# Designing a minibinder for a DUF3168 protein

The target is a DUF3168 domain-containing protein. Its site spans strands, loops and a short stretch of helix, mixing hydrophobic side chains with acidic ones.

Target sequence: MSVRENIASNLLSVISAISSPDIIKATRQPFQLDELSDKQYPAVIVQTSEETREDQELGDGARTRIGTIDFVILGFVKGAEVNIDTKRNELITAIETALESDITRSSNALDTEVTSVETDEGTLFPIGGIRMVVRCTYEFQAGTP

The binder is a helical miniprotein of 85 residues.

Starting sequence: HREERRRRFRRRIVALMRRIIARIERGIERGEDVEKLLNRVERFIQIISNILEANPGDDDEYIRKMEEAYDRFKALEERLKALQQ

Predicted complex (target, then binder):
Amino acid sequence: MSVRENIASNLLSVISAISSPDIIKATRQPFQLDELSDKQYPAVIVQTSEETREDQELGDGARTRIGTIDFVILGFVKGAEVNIDTKRNELITAIETALESDITRSSNALDTEVTSVETDEGTLFPIGGIRMVVRCTYEFQAGTP
Amino acid sequence: HREERRRRFRRRIVALMRRIIARIERGIERGEDVEKLLNRVERFIQIISNILEANPGDDDEYIRKMEEAYDRFKALEERLKALQQ
Repeated sequence: MSVRENIASNLLSVISAISSPDIIKATRQPFQLDELSDKQYPAVIVQTSEETREDQELGDGARTRIGTIDFVILGFVKGAEVNIDTKRNELITAIETALESDITRSSNALDTEVTSVETDEGTLFPIGGIRMVVRCTYEFQAGTP
Repeated sequence: HREERRRRFRRRIVALMRRIIARIERGIERGEDVEKLLNRVERFIQIISNILEANPGDDDEYIRKMEEAYDRFKALEERLKALQQ
């Protein structure tokens, strides 16, 4: 199993285990919002995003190299006008807290960092959307047979 | 183009070192497991040593920042070893 896949699986597992708020649907498969019933919110998608492989251009001579990989986390909550923004923020905080509990992704990474947090502008009301970018840094062996 | 990607990657590595240093410092303050923290510090010392060995004699900003990070990790190593006593 690749380090990339182990990190992705860990992110999904950690997010799936969040209980305040309870994450009802967590998946790596994209879905359409109109496929969700009201009972399935909060819902979260974890997607592997573009990888930065320029880390292979660190000086030669070292057998261990560093890579970074970004994941996009899309979250969806449902609520009323008075509380939808609070629900977005609560989901963001819950995800950040869950990821901080073990920044190593069960020893697959050197670090986990939330590099971007965006909320929707209300166009999905009564659904509130969030988008987070999570960067994991990991080691790999250059030229390992 | 390639030079721009290289500079961006290097900035990311510098930022990583700063974040890890801060996390270790907070871990010491919170009384986290000293052996776990020490293992992380020693790992990053080795990573920086590898980077510095790959770029001997360079005097650019990236290398200077890596040398600074090395010194900070060494200081954290000494603090953590003292806590084990």

All structures and changes in binding here come from computation, not measurement. Each round mutates the binder that is the running best, and mutations carry forward only where stated.

## The binder's three helices

Problem 1. The starting design has no reliable placement on the target, so its residues have no assignable contacts. What does phenylalanine 9 to valine, in helix 1, do?

Solution. Predicted binding is essentially unchanged, and the placement stays uncertain.

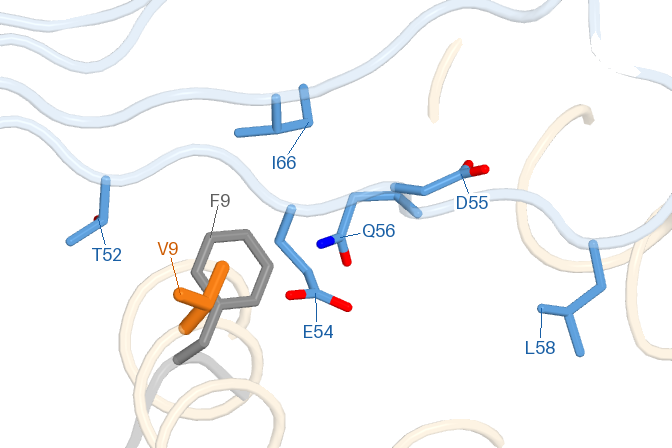
Phenylalanine 9 to valine, with the old side chain gray, the new one orange, and target residues including Glu54, Leu58 and Ile66 blue. Dashes in these pictures mark polar contacts in a single prediction; the discussion ignores those that don't recur across predictions.

Problem 2. Helix 1 loses two charges with no known partners: arginine 5 to methionine and arginine 12 to alanine. What follows?

Solution. The pair is computed to be about neutral. Neither new residue touches the target consistently.

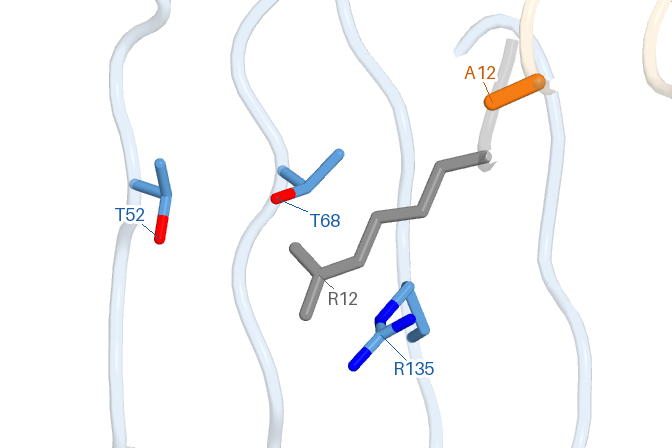
Arginine 12 to alanine, with target Thr52, Thr68 and Arg135.

Problem 3. What about phenylalanine 9 to leucine with arginine 19 to valine, in the same unplaced helix?

Solution. Predicted binding is reduced. There is no dependable structure to explain why.

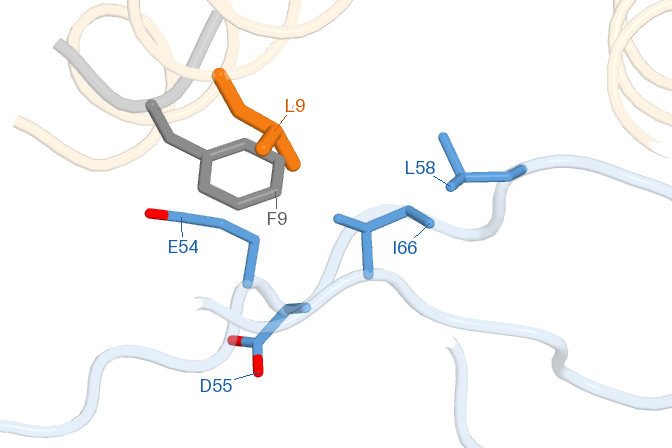
Phenylalanine 9 to leucine, with target Glu54, Leu58 and Ile66.

Problem 4. Helix 2, also without defined contacts, takes arginine 40 to glycine and alanine 54 to leucine. How does it fare?

Solution. Predicted binding stays about the same, and the binder remains unsettled.

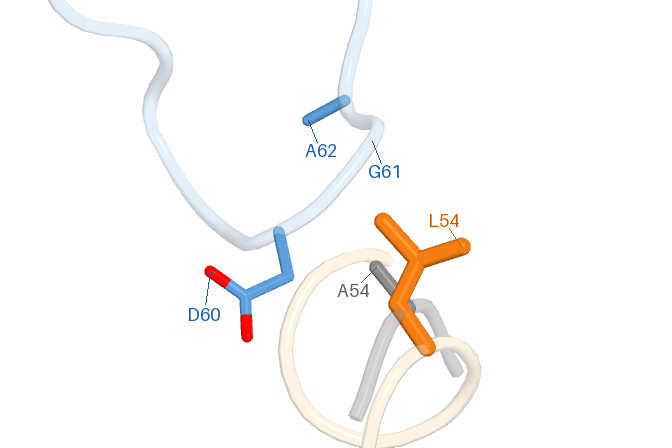
Alanine 54 to leucine, with the old binder overlaid on the new pose by target Asp60, Gly61 and Ala62.

Problem 5. What comes of isoleucine 47 to asparagine in helix 2 and tyrosine 62 to threonine in helix 3, neither with an established partner?

Solution. The combination is computed to be unfavorable. No trustworthy contacts emerge to account for it.

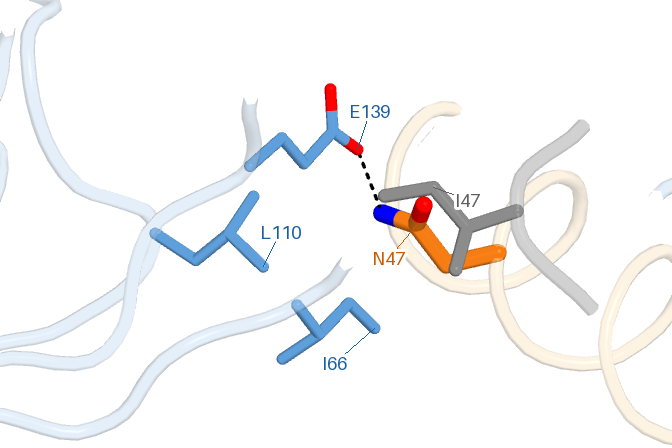
Isoleucine 47 to asparagine, with target Ile66, Leu110 and Glu139.

Problem 6. Arginine 5 to phenylalanine puts a ring near the start of the unplaced helix 1. Does it matter?

Solution. It leaves predicted binding roughly unchanged and the docking unresolved.

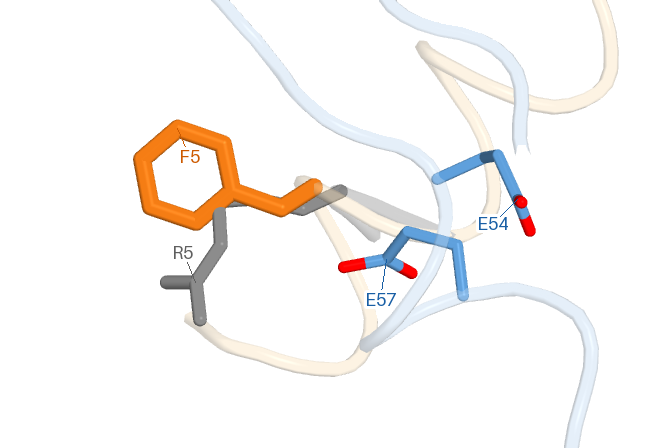
Arginine 5 to phenylalanine, with target Glu54 and Glu57.

Problem 7. With contacts still undefined, what happens after arginine 6 to lysine in helix 1 and arginine 43 to tryptophan in helix 2?

Solution. Together they reduce predicted binding. The pose is too uncertain to supply a reason.

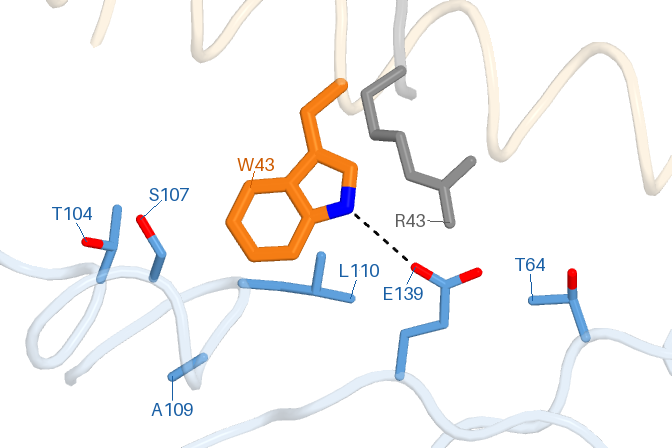
Arginine 43 to tryptophan, with target Ser107, Leu110 and Glu139.

## The surface around target Leu110

Problem 8. Leucine 16 to methionine in helix 1 accompanies arginine 40 to histidine in helix 2. Neither old residue has a known contact. What is the effect?

Solution. Predicted binding is greatly improved, and both mutations enter the running best. The binder now has a defined position. Its Met16 rests against target Asp111 and Thr137, while its His40 meets target Ile103 and Thr104 and hydrogen-bonds to the backbone of target Leu110. A flexible methionine and a compact polar ring may seat both helices, though their contributions cannot be separated.

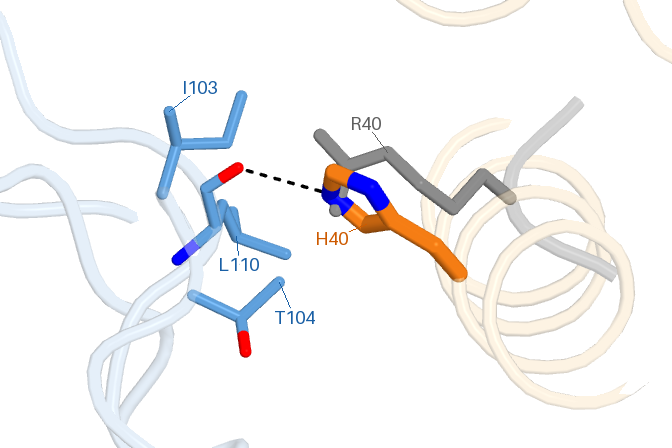
Arginine 40 to histidine, with target Ile103, Thr104 and Leu110.

Problem 9. Binder Phe9 touches target Glu54, Asp55 and Ile66, and binder Met16 touches target Asp111 and Thr137. What do phenylalanine 9 to methionine and methionine 16 to arginine do?

Solution. They are computed to be strongly unfavorable, and the binder loses its reliable placement. Removing the ring, putting a charge where methionine fitted, or both could be responsible. Nearby acids evidently do not guarantee a gain from arginine.

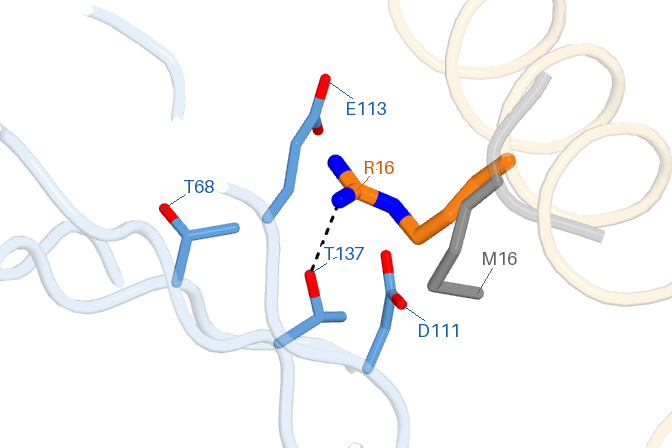
Methionine 16 to arginine, with target Asp111, Glu113 and Thr137.

Problem 10. Binder Arg43 forms a salt bridge with target Glu139, hydrogen-bonds to the target backbone at Ser107 and Ala109, and lies against target Ser107 and Leu110. How does arginine 43 to asparagine fare?

Solution. Predicted binding is reduced. The asparagine holds no lasting contact, probably because it lacks arginine's reach and charge.

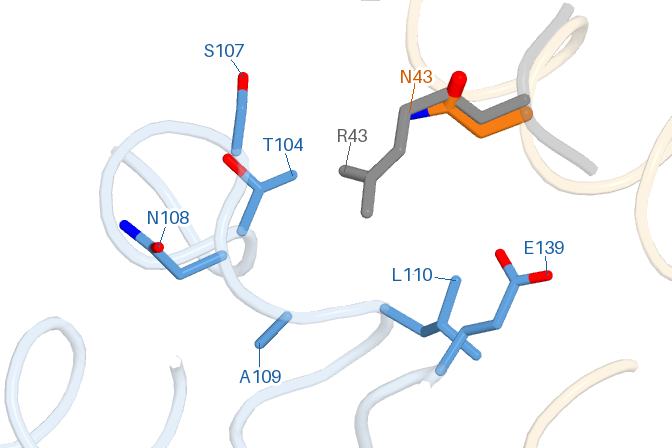
Arginine 43 to asparagine, with target Ser107, Ala109 and Glu139.

## The patch at target Leu58 and Ile66

Problem 11. Binder Tyr62, in helix 3, has no consistent target contact. What does removing its hydroxyl, tyrosine 62 to phenylalanine, do?

Solution. The mutation is computed to be favorable and joins the running best. Binder Phe62 and Ile51 both gain contact with target Leu58. A wholly nonpolar ring probably suits this hydrophobic loop residue better.

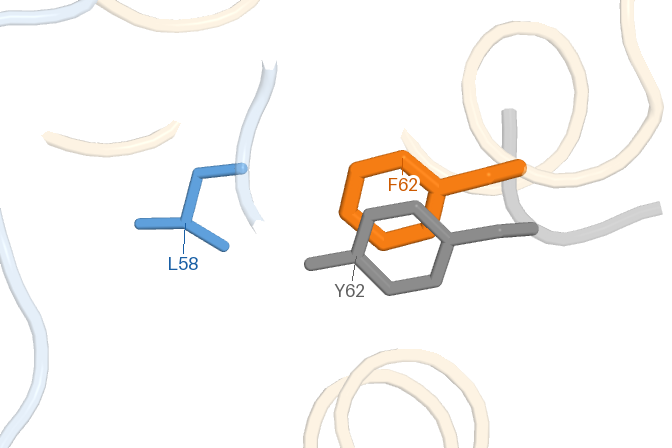
Tyrosine 62 to phenylalanine, with target Leu58.

Problem 12. Binder Phe9 now sits among target Glu54, Glu57, Leu58 and Ile66, the last also touched by binder Ile13. What follows from phenylalanine 9 to tyrosine and isoleucine 13 to valine, both in helix 1?

Solution. The pair reduces predicted binding. The tyrosine keeps target Glu54 and Leu58 but trades its packing against target Glu57 and Ile66 for a hydrogen bond to the latter's backbone. The valine still reaches target Ile66, and binder Arg23 gains target Ile103. The new bond may not repay the lost packing and the cost of taking a hydroxyl out of water.

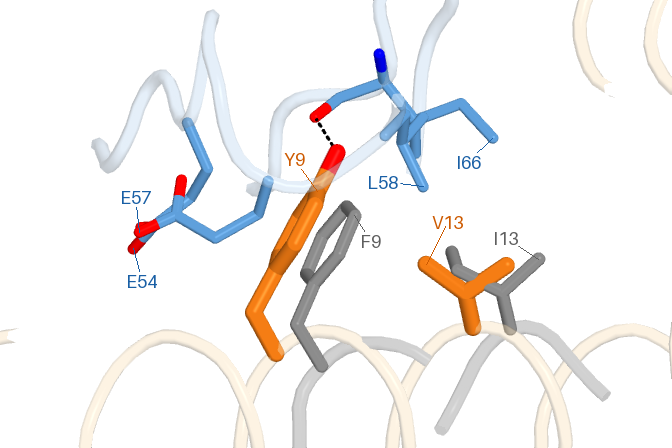
Phenylalanine 9 to tyrosine and isoleucine 13 to valine, with target Glu54, Glu57, Leu58 and Ile66.

## The region of target Glu100 and Ile103

Problem 13. Binder Arg23, in helix 1, holds target Glu100 through a salt bridge and a backbone hydrogen bond. What if arginine 23 to lysine accompanies phenylalanine 9 to tyrosine, starting from the same ring contacts?

Solution. Predicted binding is sharply reduced. The lysine leaves target Glu100 to touch target Ile103, pair with target Asp111 and bond to the backbone of target Thr112. The tyrosine behaves much as before, adding target Gln56, and binder Ala54 meets target Gly59. Losing arginine's hold may add to any cost from tyrosine.

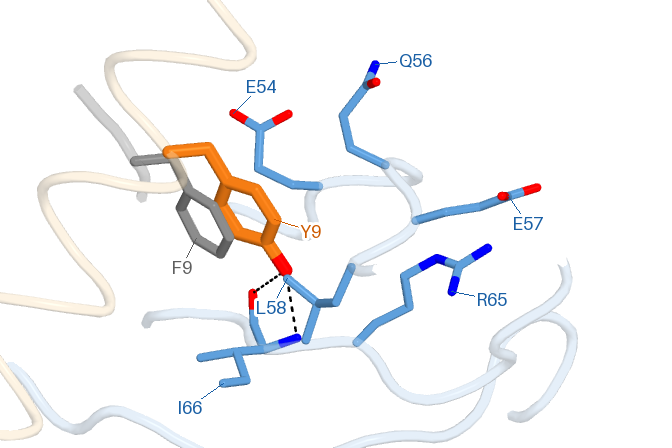
Phenylalanine 9 to tyrosine, with target Glu54, Gln56, Leu58 and Ile66.

Problem 14. Binder Arg23 engages target Glu100, and binder Phe44, in helix 2, leans on target Leu110. What about arginine 23 to leucine with phenylalanine 44 to tyrosine?

Solution. This is computed to be highly unfavorable. The leucine touches only target Ile103. The tyrosine stays on target Leu110 and bonds to its backbone, while binder His40 loses its own bond there and its contact with target Ile103. The missing salt bridge and the disturbed histidine are both plausible causes.

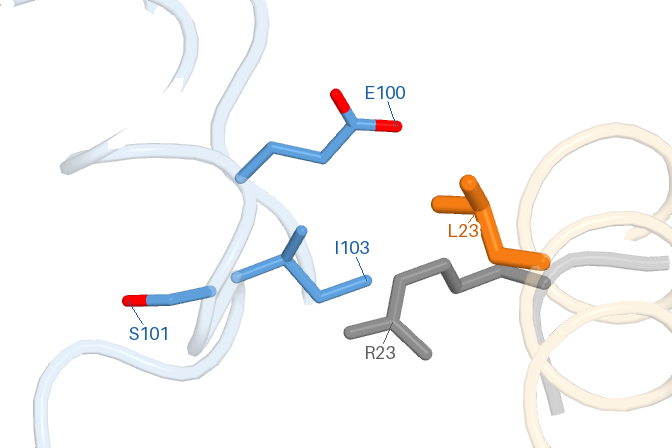
Arginine 23 to leucine, with target Glu100, Ser101 and Ile103.

Problem 15. Binder Ala22, in helix 1, has no regular partner, whereas binder His40 contacts target Ile103, Thr104 and Leu110. What do alanine 22 to glycine and histidine 40 to arginine bring?

Solution. A large reduction in predicted binding follows. The arginine keeps histidine's contacts except target Thr104, but backbone bonds vanish between binder Arg23 and target Glu100 and between binder Arg43 and target Ala109. The longer side chain may shift the interface, or glycine may loosen the helix.

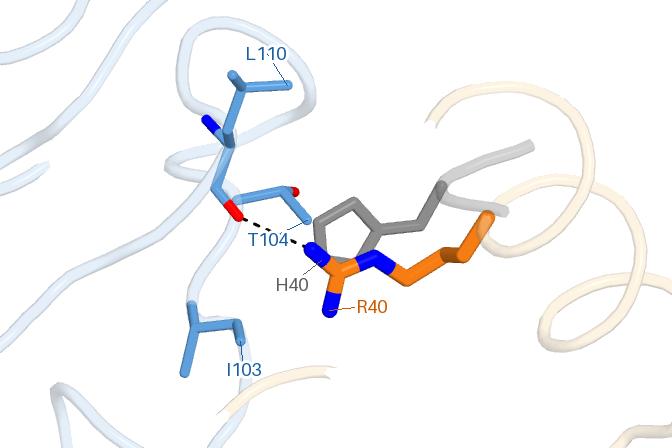
Histidine 40 to arginine, with target Ile103, Thr104 and Leu110.

## The target's strands and adjoining loops

Problem 16. In helix 1, binder Ile13 touches target Ile66 and binder Ile20 touches target Asp111. What results from isoleucine 13 to valine and isoleucine 20 to valine?

Solution. Predicted binding is improved, making this the running best. Both valines keep their partners. Binder Arg23 now lies against target Glu100 and Ile103, and binder Arg30 gains a salt bridge with target Glu100. Less bulk may let the helix settle closer.

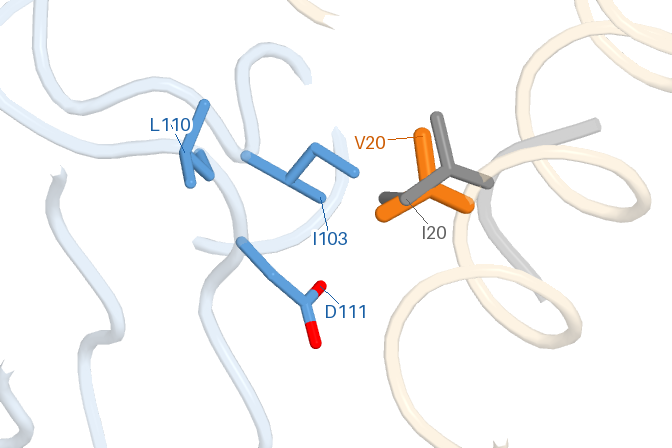
Isoleucine 20 to valine, with target Ile103, Leu110 and Asp111.

Problem 17. Binder Phe9 and Phe62 share target Leu58, and the former also meets target Glu54, Glu57 and Ile66. How do phenylalanine 9 to tryptophan and phenylalanine 62 to valine fare?

Solution. They are computed to be unfavorable. The tryptophan retains only target Glu54 and Ile66, the valine has no stable contact, and binder Asn55 loses its bond to the backbone of target Leu58. Releasing that loop likely explains the loss, though either mutation could drive it.

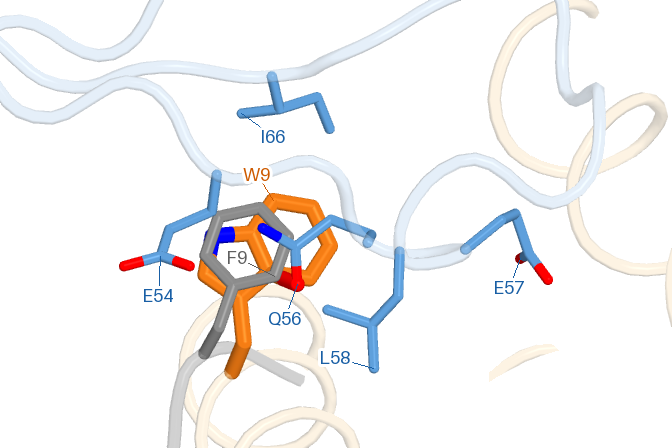
Phenylalanine 9 to tryptophan, with target Glu54, Glu57, Leu58 and Ile66.

Problem 18. Binder Arg43 still engages target Ser107, Ala109 and Glu139. What does arginine 43 to methionine do?

Solution. Predicted binding is greatly reduced. The methionine touches only target Leu110, and binder Arg30 loses its salt bridge with target Glu100. Taken with the asparagine result, this suggests that neither length nor polarity alone replaces arginine's charged, hydrogen-bonding tip.

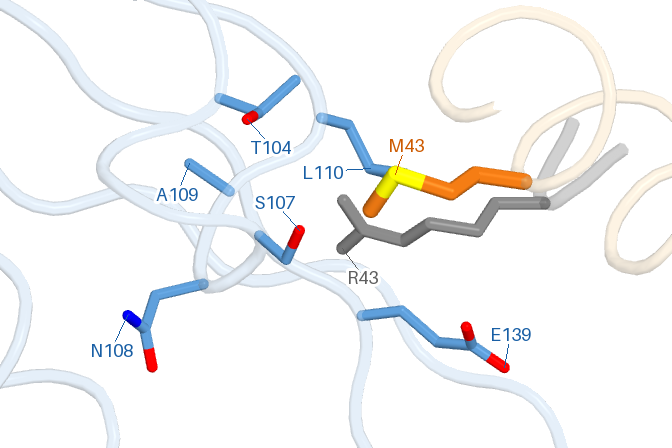
Arginine 43 to methionine, with target Ser107, Ala109, Leu110 and Glu139.

Problem 19. Binder Val13 rests on target Ile66. What happens with the reversal, valine 13 to isoleucine?

Solution. Predicted binding is about unchanged, so the running best keeps valine. The isoleucine meets the same partner, and binder Ala54 gains target Gly61. Binder Arg12 loses its salt bridge with target Glu54, and binder Met16 loses target Leu110. Since position 13 accepts either residue, binder Val20 probably explains the gain in round 16, and binder Tyr9 the loss in round 12.

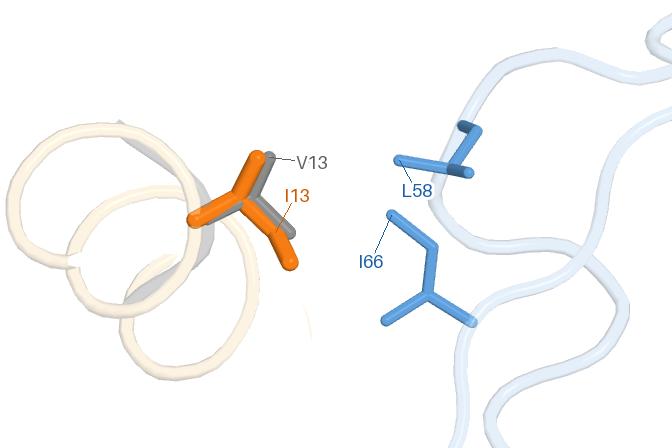
Valine 13 to isoleucine, with target Leu58 and Ile66.

## The whole interface

The overall best comes from round 16, with a confidently modelled interface and predicted binding greatly improved over the start. It carries isoleucine 13 to valine, leucine 16 to methionine, isoleucine 20 to valine, arginine 40 to histidine and tyrosine 62 to phenylalanine.

Final sequence: HREERRRRFRRRVVAMMRRVIARIERGIERGEDVEKLLNHVERFIQIISNILEANPGDDDEFIRKMEEAYDRFKALEERLKALQQ

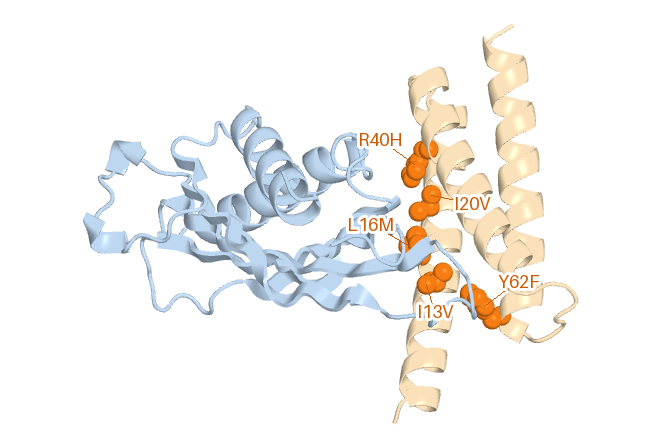
The final complex, with the target pale blue, the binder pale orange and side chains that differ from the start as orange spheres.

The predictions favor nonpolar side chains over the target's hydrophobic spots: binder Phe9, Ile51 and Phe62 around target Leu58, valine or isoleucine at binder position 13 against target Ile66, and binder Phe44 and Ile47 on target Leu110. Near target Asp111 and Ile103, they favor binder Met16 and His40, which arrived as a pair, and a compact valine at position 20.

They also favor arginines facing the target's acids. Binder Arg43, linking target Glu139 with the neighboring loop backbone, has the most direct support. Binder Arg23 appears important at target Glu100, although it was only changed alongside other residues.

The predictions argue against replacing those arginines or adding a hydroxyl to the binder's rings at 9 and 62. Less certainly, because the mutations were paired, they discourage binder Trp9, Arg16, Gly22, Arg40, Tyr44 and Val62.